An aspartate sits on a helix of our target, a type II toxin-antitoxin system death-on-curing family toxin from unclassified Coraliomargarita. Its negative charge borders a hydrophobic patch, and our binder, a nanobody, reaches across both.

The target: MDEPLFLRVEDVEKLHTMSLQRFGGSEGLRDRNAFESAVHHPKNIFCYDQGDLFDMAAAYCVHIAQAQAFLDGNKRTGAASAIVFLDANGYPITGDSMRIHEALIAVATGEMDRAGVAALLRELTA

The starting binder: QVQLQQSGGGLVQAGGSLRLSCAASGRTSDIRATGWFRQAPGKEREFVGGIYIRGGSTTYADSVRGRFTISRDDAKATVYLQMNSLKPEDTAVYYCATSSGLYIRFSGGEDFIWGQGTQVTVSS

Predicted complex (target, then binder):
Amino acid sequence: MDEPLFLRVEDVEKLHTMSLQRFGGSEGLRDRNAFESAVHHPKNIFCYDQGDLFDMAAAYCVHIAQAQAFLDGNKRTGAASAIVFLDANGYPITGDSMRIHEALIAVATGEMDRAGVAALLRELTA
Amino acid sequence: QVQLQQSGGGLVQAGGSLRLSCAASGRTSDIRATGWFRQAPGKEREFVGGIYIRGGSTTYADSVRGRFTISRDDAKATVYLQMNSLKPEDTAVYYCATSSGLYIRFSGGEDFIWGQGTQVTVSS
Repeated sequence: MDEPLFLRVEDVEKLHTMSLQRFGGSEGLRDRNAFESAVHHPKNIFCYDQGDLFDMAAAYCVHIAQAQAFLDGNKRTGAASAIVFLDANGYPITGDSMRIHEALIAVATGEMDRAGVAALLRELTA
Repeated sequence: QVQLQQSGGGLVQAGGSLRLSCAASGRTSDIRATGWFRQAPGKEREFVGGIYIRGGSTTYADSVRGRFTISRDDAKATVYLQMNSLKPEDTAVYYCATSSGLYIRFSGGEDFIWGQGTQVTVSS
């Protein structure tokens, strides 16, 4: 596949700021290295794992949420990043995006993995 | 710096069509997305649709999906909004905006470069 249009660290930082402005929460980044590693993970999937766009979108979603690098808004930022990535690469979300939040809770409790999030994202863009 | 020049608005009967243009000049190599927004009197500005630099992927607000089409002419650094099947509720000032980021559909526009706006009036 051709190289996808990836989010930059700055894109994800902006999505985080906008999430706090809209839904509240405390500003703050406590671990920049974890954050940047999470943001770069989808390109590693493209380069080394032969994953598709939905595997990459799920990686934005899951790894940003799990990195816990921000004081607040980690799940919301992960979900927004996945949505933007898919939108920019020709797969806008048409289904109920609230289901992404529910999936991230399931990931946090160990009930779902990244592959499950990728499957959900495929369903929401069908 | 980037400057945006809009053209193509006006008055049209319901059911009609218009095409808006948004021509970019200056440092256009940093543009990663261009969006169209609109603001009706007494209402907040709302996202209409956008186009991304690579592949030409487009996205639309639900209220215009199927009626509006965004396209790009890279040689002219110009983005177009083709508006078909216009309704009186489409009456607004339409703005184009560019971003160096991909967050065009979620942003409030604080860090965008904005065009000057063009009036679209749809009479019944």

Every complex here is modelled, so structures and binding outcomes alike are predictions rather than measurements. Numbering runs sequentially along each chain, not by an antibody scheme.

That aspartate is the target's Asp87, met at the start by the binder's Tyr52, Thr59 and Arg105. Each mutant is built from and compared with the best design so far, the incumbent.

Does Tyr103Asp + Phe106Leu cost us anything in binding to the target?

Prediction: Yes, binding weakens, and the starting design stays. In CDR3, Tyr103 lies against target Asp11, Lys14, Leu15 and Met18. Aspartate forms salt bridges with target Arg8 and Lys14, but gives up most of that packing and sits near the like-charged Asp11. Leu106 leaves target Ile83 and Val84 for Lys14 and Met18. The new charge pairs seem a poor trade for aromatic surface.

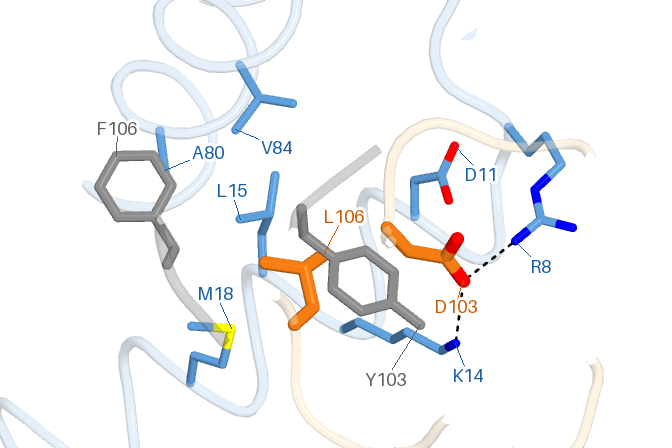
Tyr103Asp + Phe106Leu, with old side chains gray, new ones orange, and target residues including Arg8, Asp11 and Lys14 blue. The close-ups each come from a single predicted structure, whose polar contacts are dashed; some don't hold up in repeat predictions, and the text doesn't count them.

In what direction, if any, would Tyr52Ile + Leu102Asn move binding?

Prediction: Steeply downward. Tyr52, in CDR2, hydrogen-bonds to target Asp87, while Leu102, in CDR3, rests on target Leu5 and Leu7. The mutant cannot be placed reliably, but we can reason that isoleucine offers no hydroxyl and polar asparagine suits those leucines poorly.

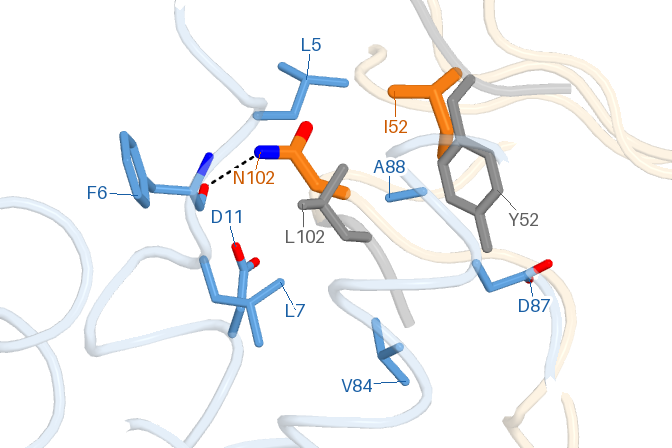
Tyr52Ile + Leu102Asn near target Leu5, Leu7 and Asp87.

Does Tyr52Gln + Arg105Gly leave binding better or worse than the incumbent's?

Prediction: Far worse, with no dependable pose. Both original residues engage target Asp87, Arg105 through a salt bridge. Glycine erases that charge and glutamine lacks the ring, which probably leaves the aspartate poorly partnered.

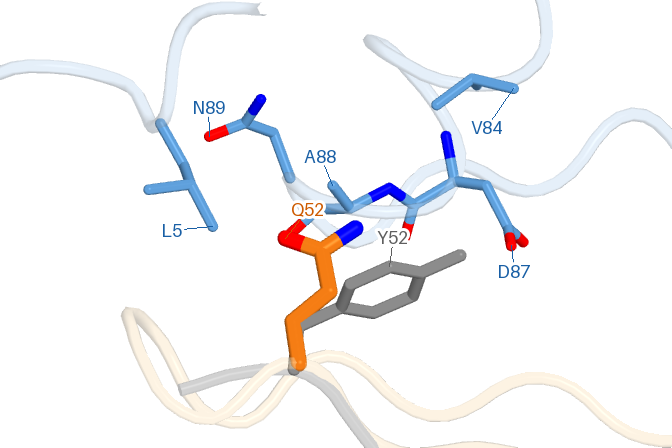
Tyr52Gln, laid onto the incumbent's pose, beside target Asp87 and Ala88.

What happens to binding in the Tyr52Trp + Arg105His mutant?

Prediction: It likely drops sharply, and the binder's position becomes uncertain. Tryptophan is aromatic but bulkier and without a hydroxyl, while histidine is shorter than arginine and mostly neutral. Either could fail target Asp87.

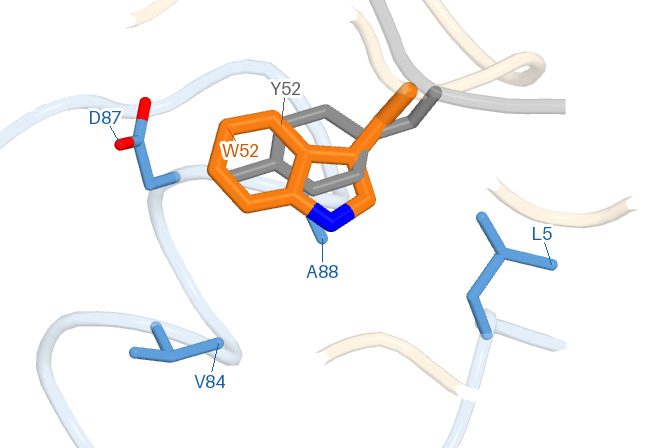
Tyr52Trp among target Leu5, Val84, Asp87 and Ala88.

Is Arg32Tyr + Gly101Leu harmful or helpful?

Prediction: Very harmful, apparently. Arg32, in CDR1, forms a salt bridge with target Asp11 and hydrogen-bonds to the backbone of target Phe6. Gly101 only grazes that aspartate, but leucine might crowd or stiffen CDR3. Without a trustworthy complex, we cannot apportion blame.

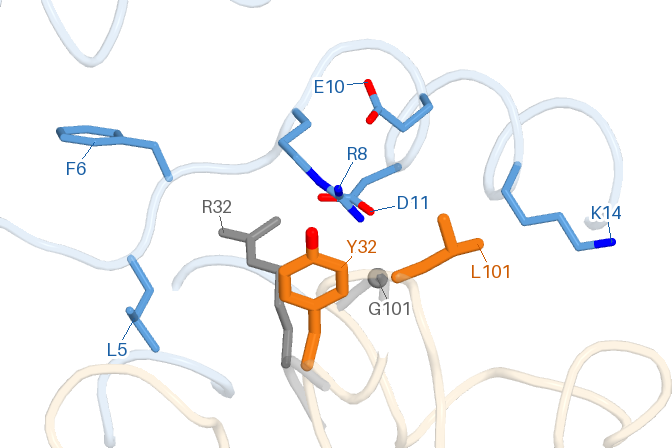
Arg32Tyr + Gly101Leu near target Phe6, Arg8 and Asp11.

How does Arg32Phe + Tyr52Arg change affinity for the target?

Prediction: Probably lowers it greatly. You might expect arginine to suit target Asp87, yet no convincing pose emerges. Losing both Tyr52's ring and Arg32's polar bonds may outweigh any attraction.

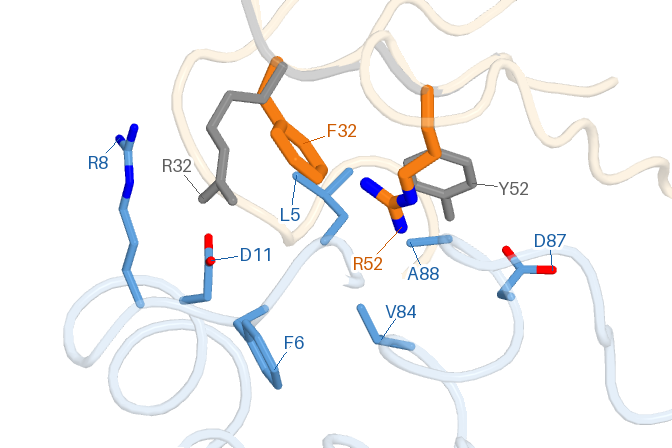
Arg32Phe + Tyr52Arg, laid onto the incumbent's pose, with target Arg8, Asp11 and Asp87.

Does Leu102Thr + Tyr103Trp cost us any binding?

Prediction: Yes, a great deal, and the new contacts are unclear. Threonine may be too small and polar for target Leu5 and Leu7, and tryptophan too broad for tyrosine's place along target Lys14 and Met18.

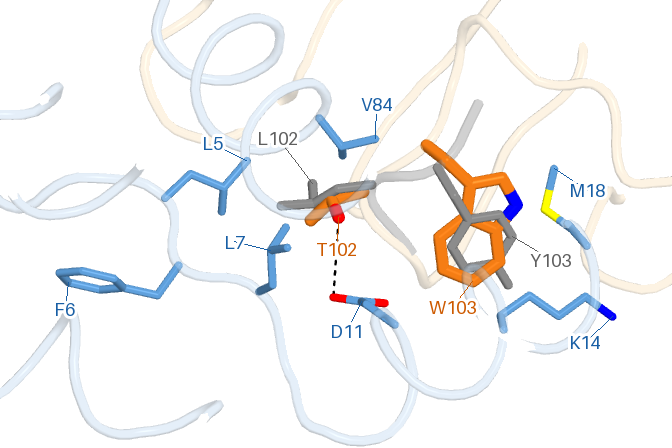
Leu102Thr + Tyr103Trp with target Leu5, Leu7, Lys14 and Met18.

In what direction, if any, would Arg32Tyr + Ser107Thr move binding?

Prediction: Upward, making this the incumbent. Tyr32 gives up arginine's bonds to target Phe6 and Asp11, but replaces a like-charge encounter with target Arg8 by a hydrogen bond. Thr107 touches target Met18, as serine does. Elsewhere, binder Ser100 gains hydrogen bonding to target Lys14, while CDR2 loses some contact with target Glu3 and Leu5. Neither edit is isolated, but Tyr32's success here casts suspicion on its earlier companion, Gly101Leu.

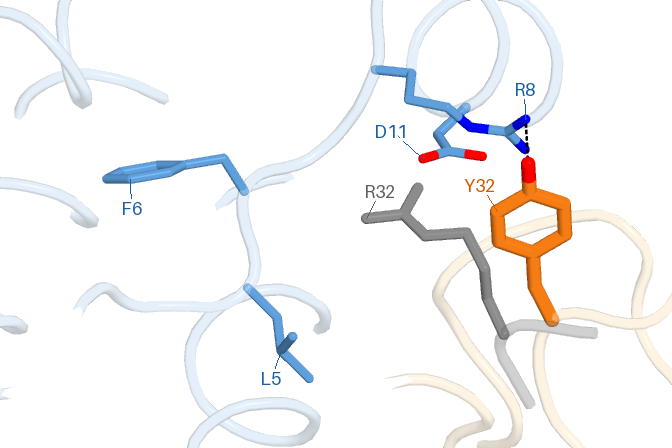
Arg32Tyr beside target Phe6, Arg8 and Asp11.

Does Arg54Asn + Phe106Tyr leave binding better or worse than the incumbent's?

Prediction: Better, and both edits are carried forward. Asn54 keeps arginine's contact with target Leu5. Phe106, by now against target Ile83, Asp87 and Pro92, becomes a tyrosine that retains the first two and hydrogen-bonds to the backbone of target Ile93. That added hydroxyl plausibly helps, though Asn54 may contribute.

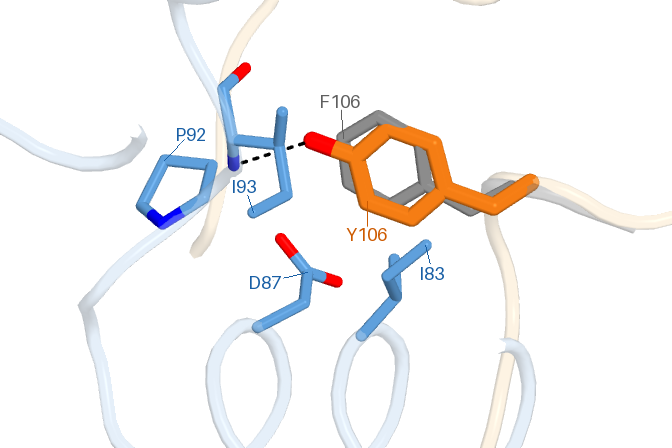
Phe106Tyr with target Ile83, Asp87, Pro92 and Ile93.

What happens to binding in the Tyr32Arg + Asn54Arg mutant?

Prediction: It likely falls a long way. Restoring these arginines swaps the hydrogen bond between position 32 and target Arg8 for neighbouring positive charges, while position 54 still touches target Leu5. The visible change is at 32, but it may not explain so large a fall.

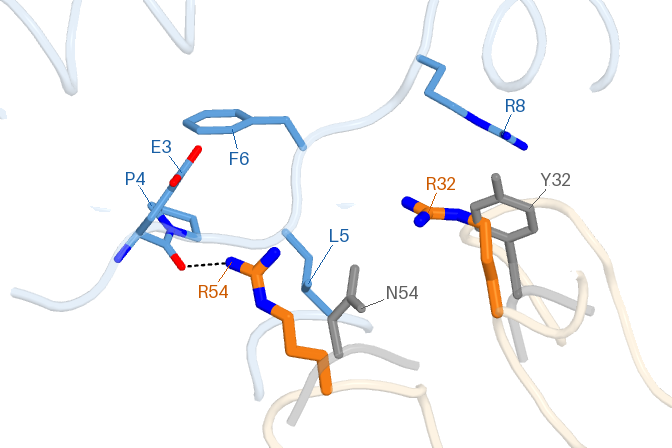
Tyr32Arg + Asn54Arg near target Glu3, Leu5 and Arg8.

Is Tyr32Asn + Gly101Arg harmful or helpful?

Prediction: Severely harmful, apparently, with no reliable placement. Asparagine lacks the ring that leans on target Arg8, and arginine brings bulk and positive charge where glycine skims target Arg8, Asp11 and Lys14. Again, position 101 may need to stay small.

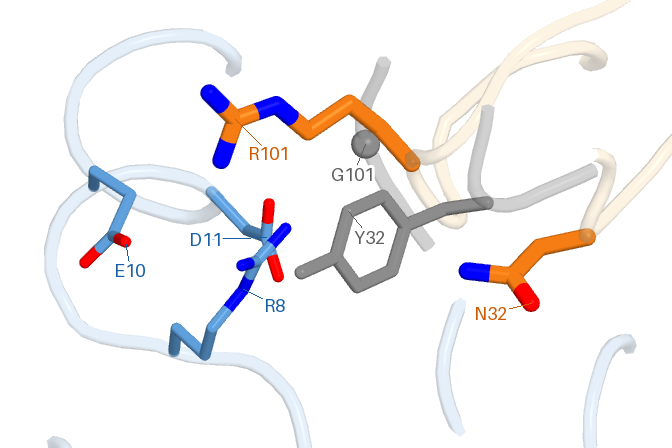
Tyr32Asn + Gly101Arg with target Arg8, Glu10 and Asp11.

How does Tyr52Val + Ser57Gly change affinity?

Prediction: Probably lowers it drastically. The pose is uncertain, but these edits strip the hydroxyls that bond to target Asp87 and the backbone of target Ala88, presumably loosening CDR2.

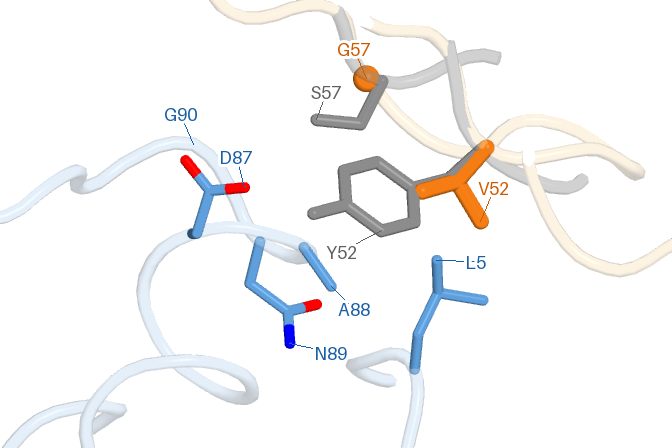
Tyr52Val + Ser57Gly, laid onto the incumbent's pose, near target Asp87 and Ala88.

Does Ser100Asn + Ile104Arg cost us anything in binding?

Prediction: Yes, much is lost. Ser100 hydrogen-bonds to target Lys14 and, through its backbone, to target Arg8; Ile104 merely brushes target Asp87. Larger side chains might distort CDR3, but no credible complex shows us the cause.

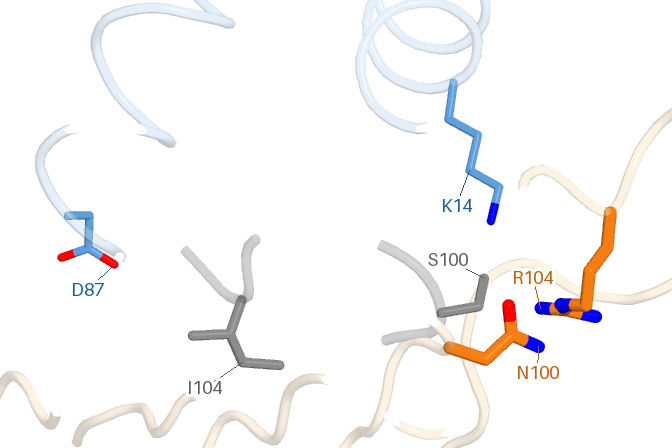
Ser100Asn + Ile104Arg, laid onto the incumbent's pose, with target Lys14 and Asp87.

In what direction, if any, would Tyr32Asn + Asn54Leu move binding?

Prediction: Far downward, leaving the pose unresolved. Leucine looks a reasonable neighbour for target Leu5, so we might suspect the loss of Tyr32's hold on target Arg8, although either edit could be responsible.

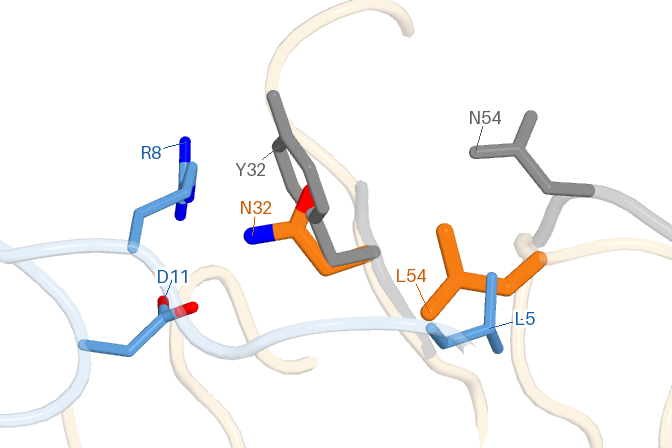
Tyr32Asn + Asn54Leu, laid onto the incumbent's pose, near target Leu5 and Arg8.

Does Tyr32Lys + Ser100Thr leave binding better or worse than the incumbent's?

Prediction: Neither; binding looks about equal, and the incumbent stays. Thr100 preserves serine's hydrogen bonds to target Arg8 and Lys14. Lys32 loses tyrosine's bond and packing and puts a positive charge near that same arginine. The contacts do not explain this tolerance, and it warns us against blaming the arginine mutant's fall on repulsion alone.

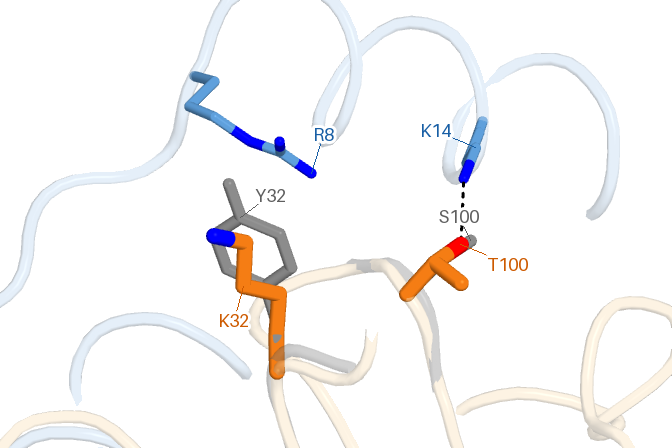
Tyr32Lys + Ser100Thr beside target Arg8 and Lys14.

What happens to binding in the Leu102Phe + Glu110Tyr mutant?

Prediction: It likely goes down steeply. Phe102 keeps target Leu5 and its own backbone bond to target Asp11, but leaves target Leu7 and Ala88 for Arg8 and Asp11. Binder Tyr52 also loses its packing against target Asp87. Tyr110 settles on target Met18 and Gln21, which glutamate scarcely reaches. Added contact at the edge may not repay a disturbed centre.

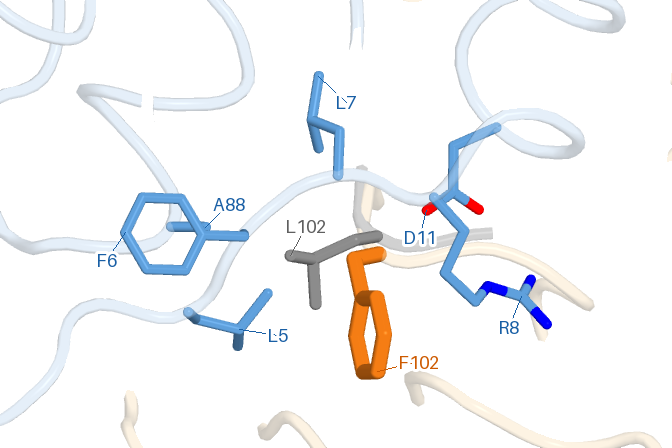
Leu102Phe among target Leu5, Leu7, Arg8, Asp11 and Ala88.

Is Tyr52Ile + Ser100Tyr harmful or helpful?

Prediction: Very harmful, apparently, and no pose can be trusted. Isoleucine cannot make Tyr52's hydrogen bond to target Asp87, and tyrosine is probably too long to reproduce serine's bond to target Lys14.

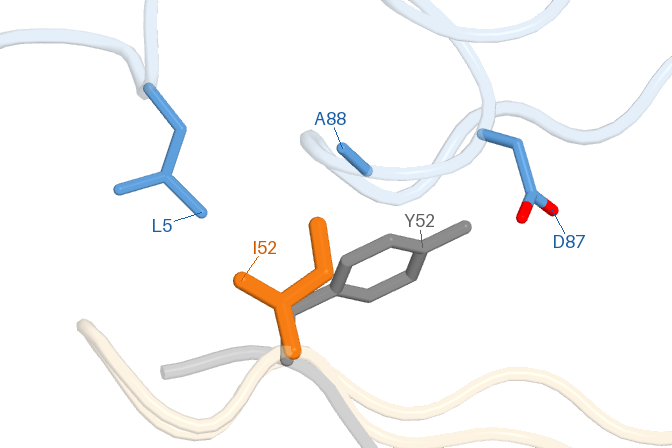
Tyr52Ile, laid onto the incumbent's pose, with target Leu5, Asp87 and Ala88.

How does Leu102Lys + Arg105Tyr change affinity?

Prediction: Probably lowers it greatly. With no dependable structure, we infer that lysine's charge is unwelcome among target Leu5, Leu7 and Ala88, while tyrosine forfeits the salt bridge to target Asp87.

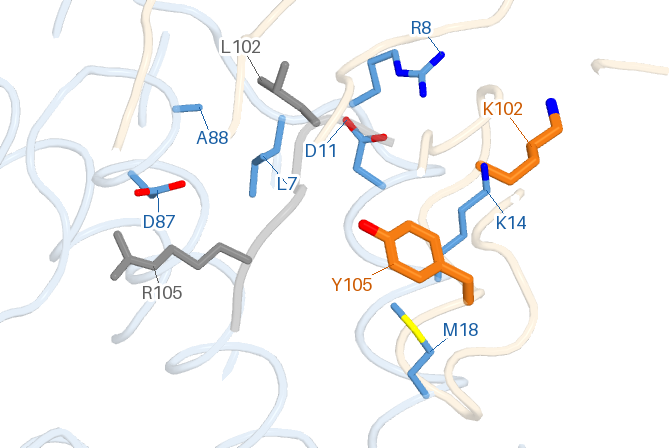
Leu102Lys + Arg105Tyr, laid onto the incumbent's pose, near target Leu7, Asp87 and Ala88.

The best design overall carries Arg32Tyr + Arg54Asn + Phe106Tyr + Ser107Thr. Its interface is modelled with confidence, and it is predicted to bind far better than the start.

Its sequence: QVQLQQSGGGLVQAGGSLRLSCAASGRTSDIYATGWFRQAPGKEREFVGGIYINGGSTTYADSVRGRFTISRDDAKATVYLQMNSLKPEDTAVYYCATSSGLYIRYTGGEDFIWGQGTQVTVSS

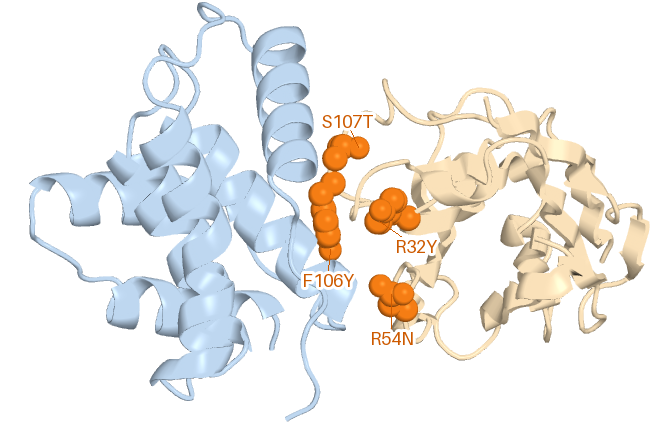
The final complex, with the target pale blue, the binder pale orange, and side chains that differ from the start as orange spheres.

So what does this target want? Because the edits come in pairs, each preference is an inference. The predictions favor surrounding target Asp87 with the binder's Tyr52, Thr59 and positively charged Arg105, with Ser57 bonding to the target backbone nearby. They favor a medium-sized aliphatic side chain, Leu102, against target Leu5 and Leu7, and the ring of Tyr103 along the helix bearing target Lys14 and Met18.

Around that centre, they favor neutral polar groups on the binder: Tyr106 reaching the backbone of target Ile93, serine or threonine at 100 for target Lys14, Asn54 by target Leu5, and Thr107 by target Met18. Tyr32 suits target Arg8, though lysine is tolerated there alongside Thr100. They argue against replacing binder Tyr52, Tyr103 or Arg105, making Leu102 polar, charged or aromatic, and putting a large side chain in place of Gly101.